Mutational analysis of a minibinder against a DUF6292 family protein

The target is a DUF6292 family protein from Actinokineospora, or possibly one domain of it. Its site spans helices, strands and loops, mixing acidic side chains with small hydrophobic patches and accessible backbone.

Target sequence: MVRRRGPARRSGAGPLTAARRVVVSSDVNARGEPVRLVAALETYVHQVAVLIGVPVEAVAHEVTDTATAYVGLAERLPDLPAGDLMLVWDERLGWYIGVEPHGSVISYLGGHVVPTPAEVARFVADVIAGHHLSEAGTVTPLPDRQALAARMVAVSS

The starting binder has 63 residues and two helices: MSEEEREEVIERYERHKKKFEELIEKIIEAAEEGDERELRSLLRAARRMGEIIEKLLRKLAEQ

Structure prediction before any mutation:
Amino acid sequence: MVRRRGPARRSGAGPLTAARRVVVSSDVNARGEPVRLVAALETYVHQVAVLIGVPVEAVAHEVTDTATAYVGLAERLPDLPAGDLMLVWDERLGWYIGVEPHGSVISYLGGHVVPTPAEVARFVADVIAGHHLSEAGTVTPLPDRQALAARMVAVSS
Amino acid sequence: MSEEEREEVIERYERHKKKFEELIEKIIEAAEEGDERELRSLLRAARRMGEIIEKLLRKLAEQ
């Protein structure tokens, strides 16, 4: 097997001292750093993947001008047998399931932009079972990315 | 693109490249075990990760 197996204690082996500490100039109190969206999103989407029975390696995420995450679903819909399903989180749209290759959205979860992982897992199960292919319109966005990250941490316990 | 932006793109590329290598190892394991459902999930992710990596490389090439 391989010595590079496992996350190799990546950031866990990071600076235990203040070296490499990058203090984000947000309104962080003296004890804390701002909750970074990229790390919070990873943890949150990994918990979703675990609940739906998808390996965490089948998750991709990116925080750039837009924050998104992707979970590779194994299932297909009986009436769309040639279409691969994709589970996507988008910071403006929330969770949705779409069909590749053209990316048409089959269903939006709706409601909170960052629901609990269990709510997302139920959404996936419902769509795969053929229940409620709906377009629920837009979610109410949170005020900023710090609020998104804090919510992700809160629901990922 | 600025020097700072270029370094960020390189850092993101290296991070995704490392995750892609781990993903490939997992795909091989799933194939060896005959776990078709897991393999399907992983292959979908490989397509997406490849798209991410390609975009990062294109940004670097535009300089």

All structures and changes in binding described here come from calculation, not experiment. Each mutant is made from, and compared with, the best binder so far, called the incumbent.

(1) The first mutant changes glutamate 29 to lysine and arginine 44 to tyrosine. Glu29 has no stable contact, whereas Arg44 touches target Tyr70 and Gly72 and pairs with Asp84. The combination is predicted to weaken binding. Lys29 remains unengaged, and Tyr44 lies against target Tyr70, Val71, Gly72 and Met86 in a shifted pose, probably a poor exchange for the salt bridge.

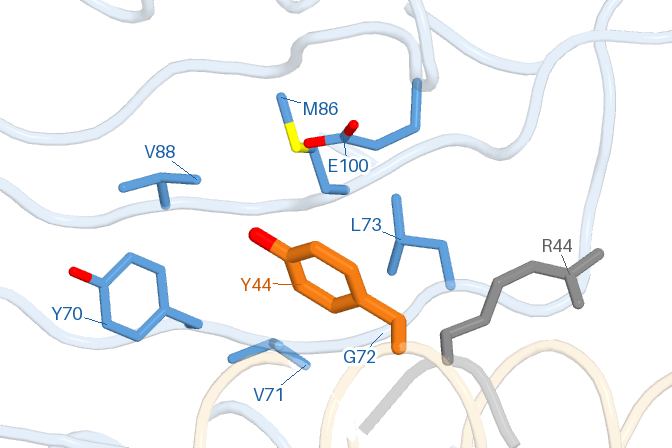
Binder arginine 44 (gray) to tyrosine (orange), with target residues including Tyr70, Gly72 and Met86 in blue. Each close-up shows one of several predicted models, with close polar atoms joined by dashes; the discussion ignores those that don't recur across predictions.

(2) Arginine 12 to glutamine accompanies arginine 48 to lysine. Arg12 forms a salt bridge with target Glu62, and Arg48 rests on target Tyr70. The mutant is superior by the score and becomes the incumbent. Gln12 makes little contact, but Lys48 adds target Met86 and a salt bridge to Glu100, while binder Lys55 takes over target Glu62. These new pairings may explain the gain.

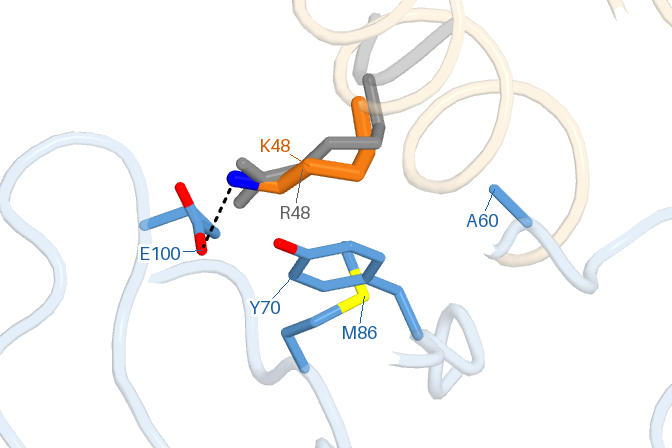
Binder arginine 48 to lysine, with target Tyr70, Met86 and Glu100.

(3) Next come lysine 19 to glutamate and lysine 26 to phenylalanine. Lys19 pairs with target Glu42 and touches His61; Lys26 lies against target Glu57. The calculation strongly disfavors this mutant. No reliable pose emerges, so repulsion between binder Glu19 and target Glu42 is only a plausible cause.

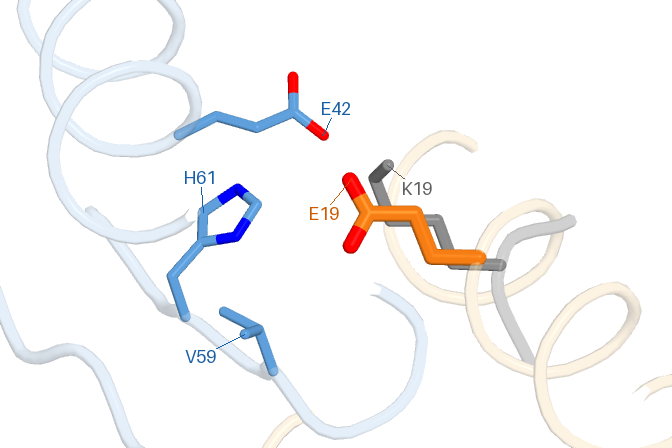
Binder lysine 19 to glutamate, superimposed on the incumbent's pose, with target Glu42, Val59 and His61.

(4) Glutamine 12 to arginine, a reversion, is combined with alanine 45 to glycine. Gln12 grazes target Val38 and Val63, and Ala45 sits on target Ala58. Binding is predicted to strengthen, and both mutations are kept. Arg12 regains target Glu62, Gly45 scarcely meets Ala58, and binder Arg44 gains bonds to target Glu100 and the Leu85 backbone. Removing the methyl group may let the helix seat better, although neither mutation is tested alone.

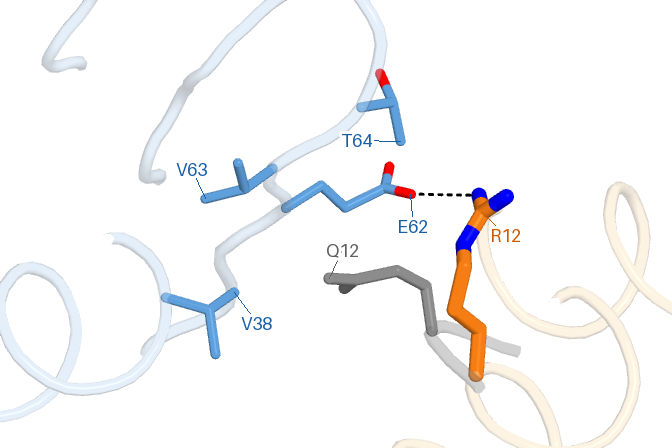
Binder glutamine 12 to arginine, with target Val38, Glu62 and Val63.

(5) This mutant changes leucine 42 to tryptophan and arginine 44 to tyrosine. Leu42 covers target Pro55, Glu57 and Ala58; Arg44 pairs with target Asp84 and Glu100 and hydrogen-bonds to Tyr70 and the Leu73 and Leu85 backbone. The result is inferior by the score. Trp42 keeps the same partners, but Tyr44 offers only packing, so the lost polar network is the likelier cause.

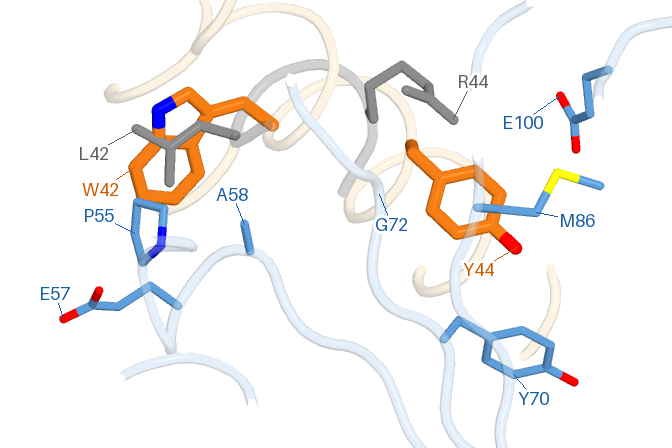
Binder leucine 42 to tryptophan and arginine 44 to tyrosine, with target Pro55, Ala58 and Tyr70.

(6) Leucine 23 to alanine and methionine 49 to isoleucine alter residues touching target Glu57 and Ala60, respectively. Predicted binding is essentially unchanged, and the incumbent stays. Both contacts persist, suggesting that neither needs a precise side-chain shape.

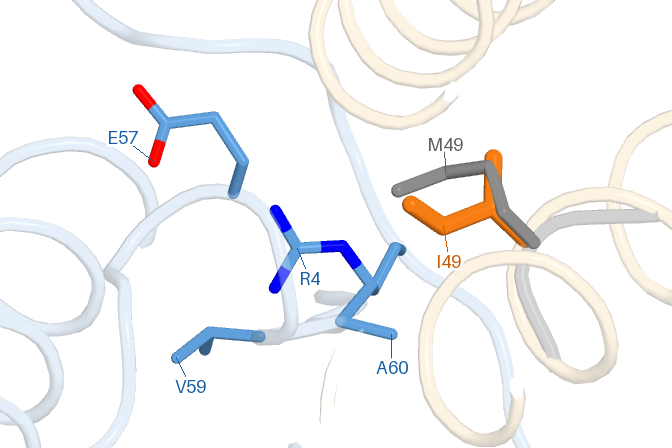
Binder methionine 49 to isoleucine, with target Val59 and Ala60.

(7) Arginine 44 to lysine is joined by methionine 49 to glutamate. Arg44 bridges target Asp84 and Glu100, and Met49 contacts target Ala60. The calculation finds little difference, so neither is kept. Lys44 retains target Asp84 and the Leu73 backbone bond, and Glu49 still reaches Ala60. Another long cation apparently does much of arginine's work.

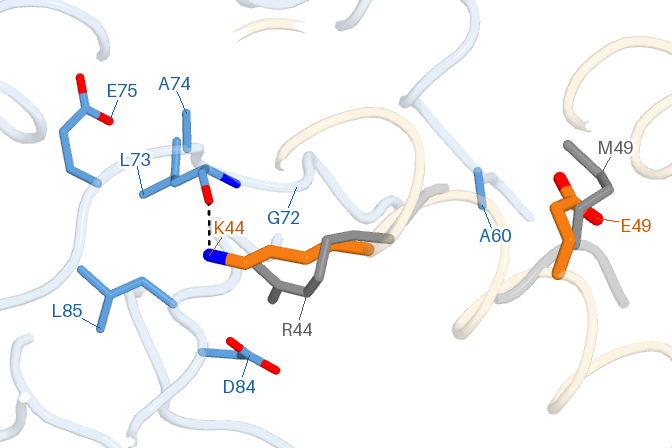
Binder arginine 44 to lysine and methionine 49 to glutamate, with target Ala60, Leu73 and Asp84.

(8) Arginine 44 to histidine and lysine 48 to methionine replace the partner of target Asp84 and Glu100 and a residue resting on target Tyr70. The pair is disfavored by the calculation. The binder docks differently, with His44 hydrogen-bonded to target Glu62 and Thr68, and Met48 against target Ala60, His61, Glu62 and Tyr70. Losing two positive charges may release the helix from its acidic patch.

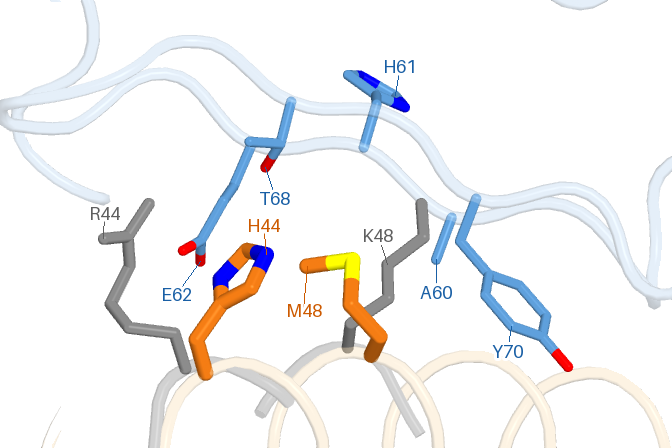
Binder arginine 44 to histidine and lysine 48 to methionine, with the incumbent superimposed on the mutant's pose near target Glu62, Thr68 and Tyr70.

(9) Serine 2 to lysine comes with glycine 45 to alanine. Ser2 has no lasting contact, and Gly45 only brushes target Ala58. The mutations are predicted to weaken binding. Lys2 stays unengaged while Ala45 packs against Ala58 again, which suggests, without proving, that position 45 is better without a methyl group.

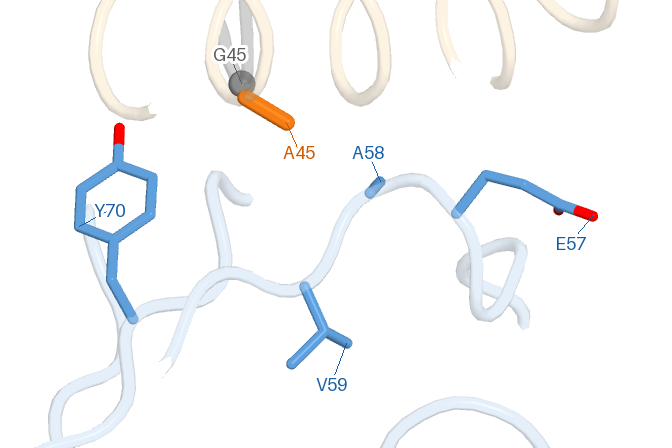
Binder glycine 45 to alanine, with target Ala58 and Tyr70.

(10) Arginine 40 to leucine is made alone. Arg40 lies against target Ala74 and hydrogen-bonds to its backbone. The mutant is far inferior by the score. Leu40 finds no stable partner and the binder adopts another pose, so arginine's hydrogen bond, which a leucine side chain cannot donate, probably helps position the helix.

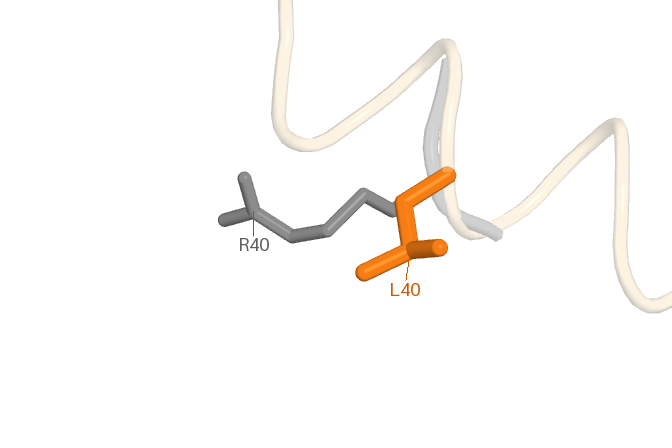
Binder arginine 40 to leucine, with the incumbent superimposed on the mutant's pose and no target residue near enough to draw.

(11) Glutamate 38 to alanine shortens a side chain that touches target Pro55. The calculation favors this mutant, which becomes the incumbent. Ala38 keeps the same partner, so contacts do not explain the gain; removing a negative charge near an acidic surface might.

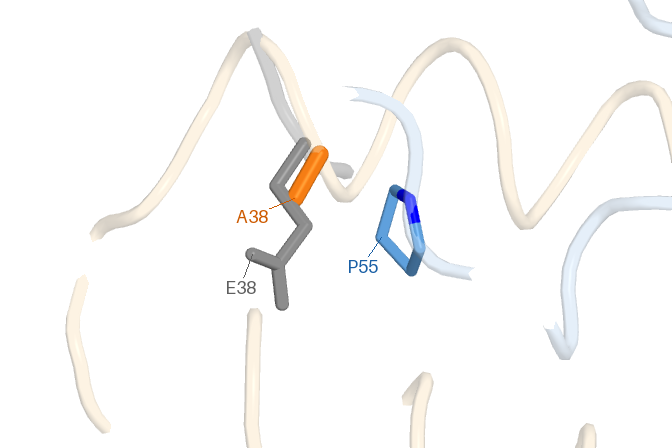
Binder glutamate 38 to alanine, with target Pro55.

(12) Leucine 23 to alanine and methionine 49 to isoleucine recur in this background, where the old residues still touch target Glu57 and Ala60. The mutant is comparable by the score and is not retained. Ile49 holds Ala60 while Ala23 nearly loses Glu57; new contacts from binder Lys19 to target Val59 and His61 may compensate.

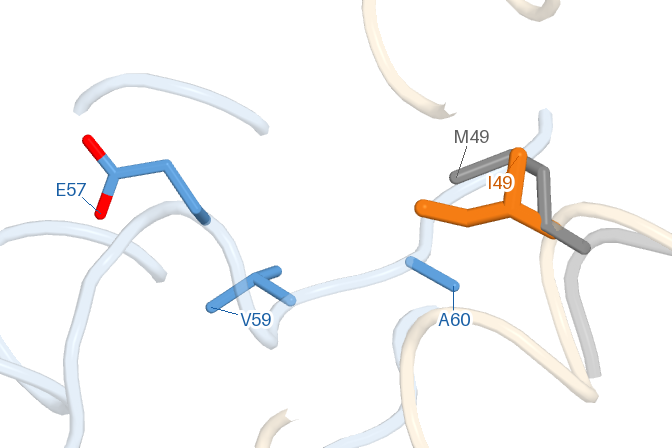
Binder methionine 49 to isoleucine, with target Glu57, Val59 and Ala60.

(13) Arginine 37 to tyrosine replaces a residue that hydrogen-bonds to the target backbone at Ile52 and Gly53, touches Ala74 and pairs with Glu75. Binding is predicted to weaken. Tyr37 keeps target Ala74 and hydrogen-bonds to Glu75, but this apparently cannot replace the charge and both backbone bonds.

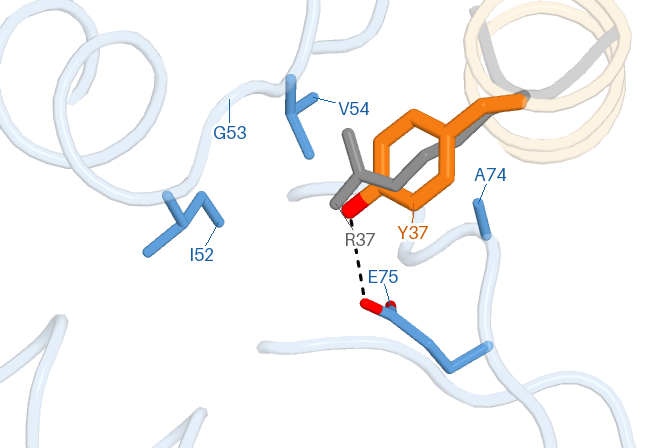
Binder arginine 37 to tyrosine, with target Ile52, Gly53 and Glu75.

(14) Glycine 45 to alanine is paired with lysine 48 to isoleucine. Gly45 skims target Ala58 and Tyr70, and Lys48 rests on target Ala60 and Tyr70. The mutant is strongly disfavored by the calculation. Ala45 meets Ala58 and Ile48 meets target Tyr70 and Met86, but binder Arg44 loses target Leu85 and Glu100. Added bulk and lost charge may both contribute.

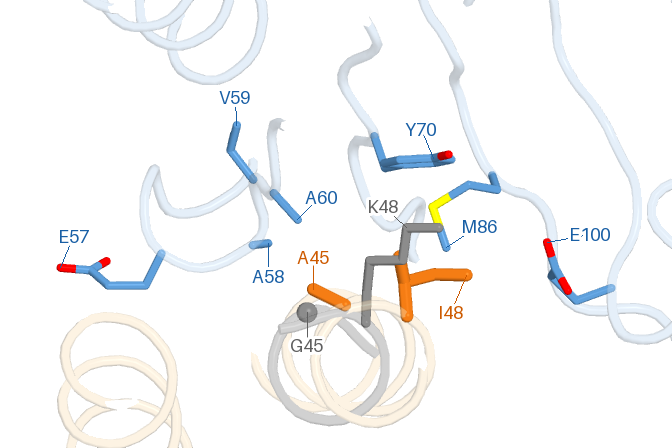
Binder glycine 45 to alanine and lysine 48 to isoleucine, with target Ala58, Tyr70 and Met86.

(15) Arginine 37 to tyrosine now accompanies alanine 38 to isoleucine. Arg37 links target Ile52, Gly53 and Glu75, while Ala38 touches target Pro55. A large weakening of binding is predicted. Tyr37 contacts only target Ala74, and Ile38 stays on Pro55. The loss exceeds that from tyrosine alone, suggesting that a branched residue fits poorly beside it.

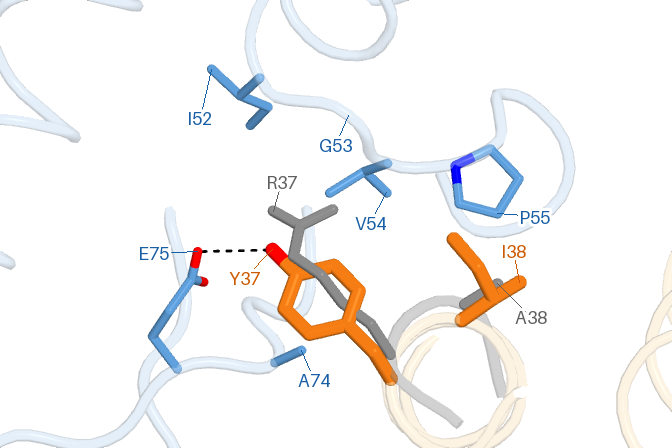
Binder arginine 37 to tyrosine and alanine 38 to isoleucine, with target Pro55, Ala74 and Glu75.

(16) Leucine 42 to isoleucine is combined with arginine 44 to glutamine. Leu42 spans target Pro55, Glu57 and Ala58; Arg44 bonds to target Glu100 and the Leu73 and Leu85 backbone. By the score, the mutant is far inferior. Ile42 reaches only Pro55, and Gln44 keeps the Leu73 bond but loses the other two. Reduced packing and lost charge are both plausible causes.

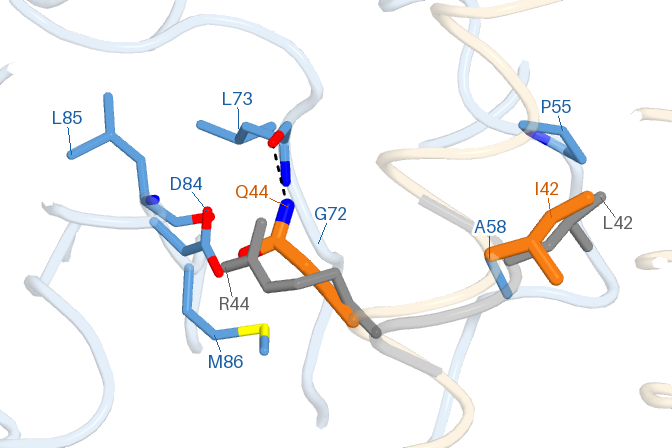
Binder leucine 42 to isoleucine and arginine 44 to glutamine, with target Pro55, Leu73 and Leu85.

The best design is mutant 11, predicted to bind far more strongly than the start, with a confidently modelled interface. Its net mutations are glutamate 38 to alanine, alanine 45 to glycine and arginine 48 to lysine.

Final sequence: MSEEEREEVIERYERHKKKFEELIEKIIEAAEEGDERALRSLLRGARKMGEIIEKLLRKLAEQ

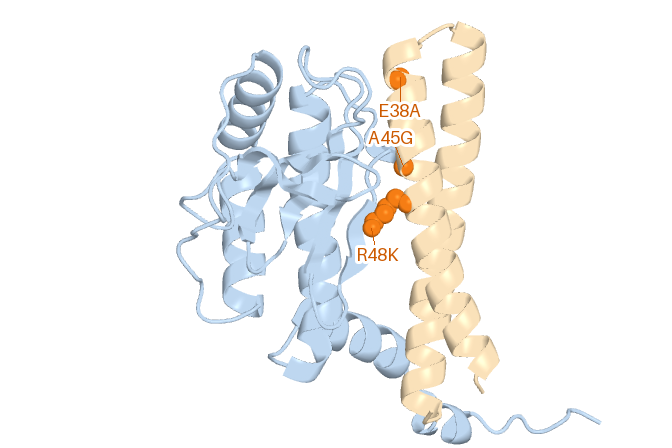
The final complex, with the target pale blue, the binder pale orange and side chains that differ from the start as orange spheres.

The predictions favor a binder whose second helix presents long, positive side chains to the target's carboxylates and backbone. Binder Arg37 serves target Ile52, Gly53 and Glu75, Arg40 holds target Ala74, and position 44 needs arginine, or perhaps lysine, near target Asp84 and Glu100. Small residues are preferred nearby: alanine at 38 and probably glycine at 45. Paired mutations give less direct support for keeping Leu42 against target Pro55 and Ala58, Lys48 against target Tyr70, and Lys19 and Lys26 beside target Glu42 and Glu57. Binder positions 23 and 49 appear tolerant. The calculation disfavors exchanging the central cations for aromatic or aliphatic residues, and probably also adding bulk where the helix lies close to the target.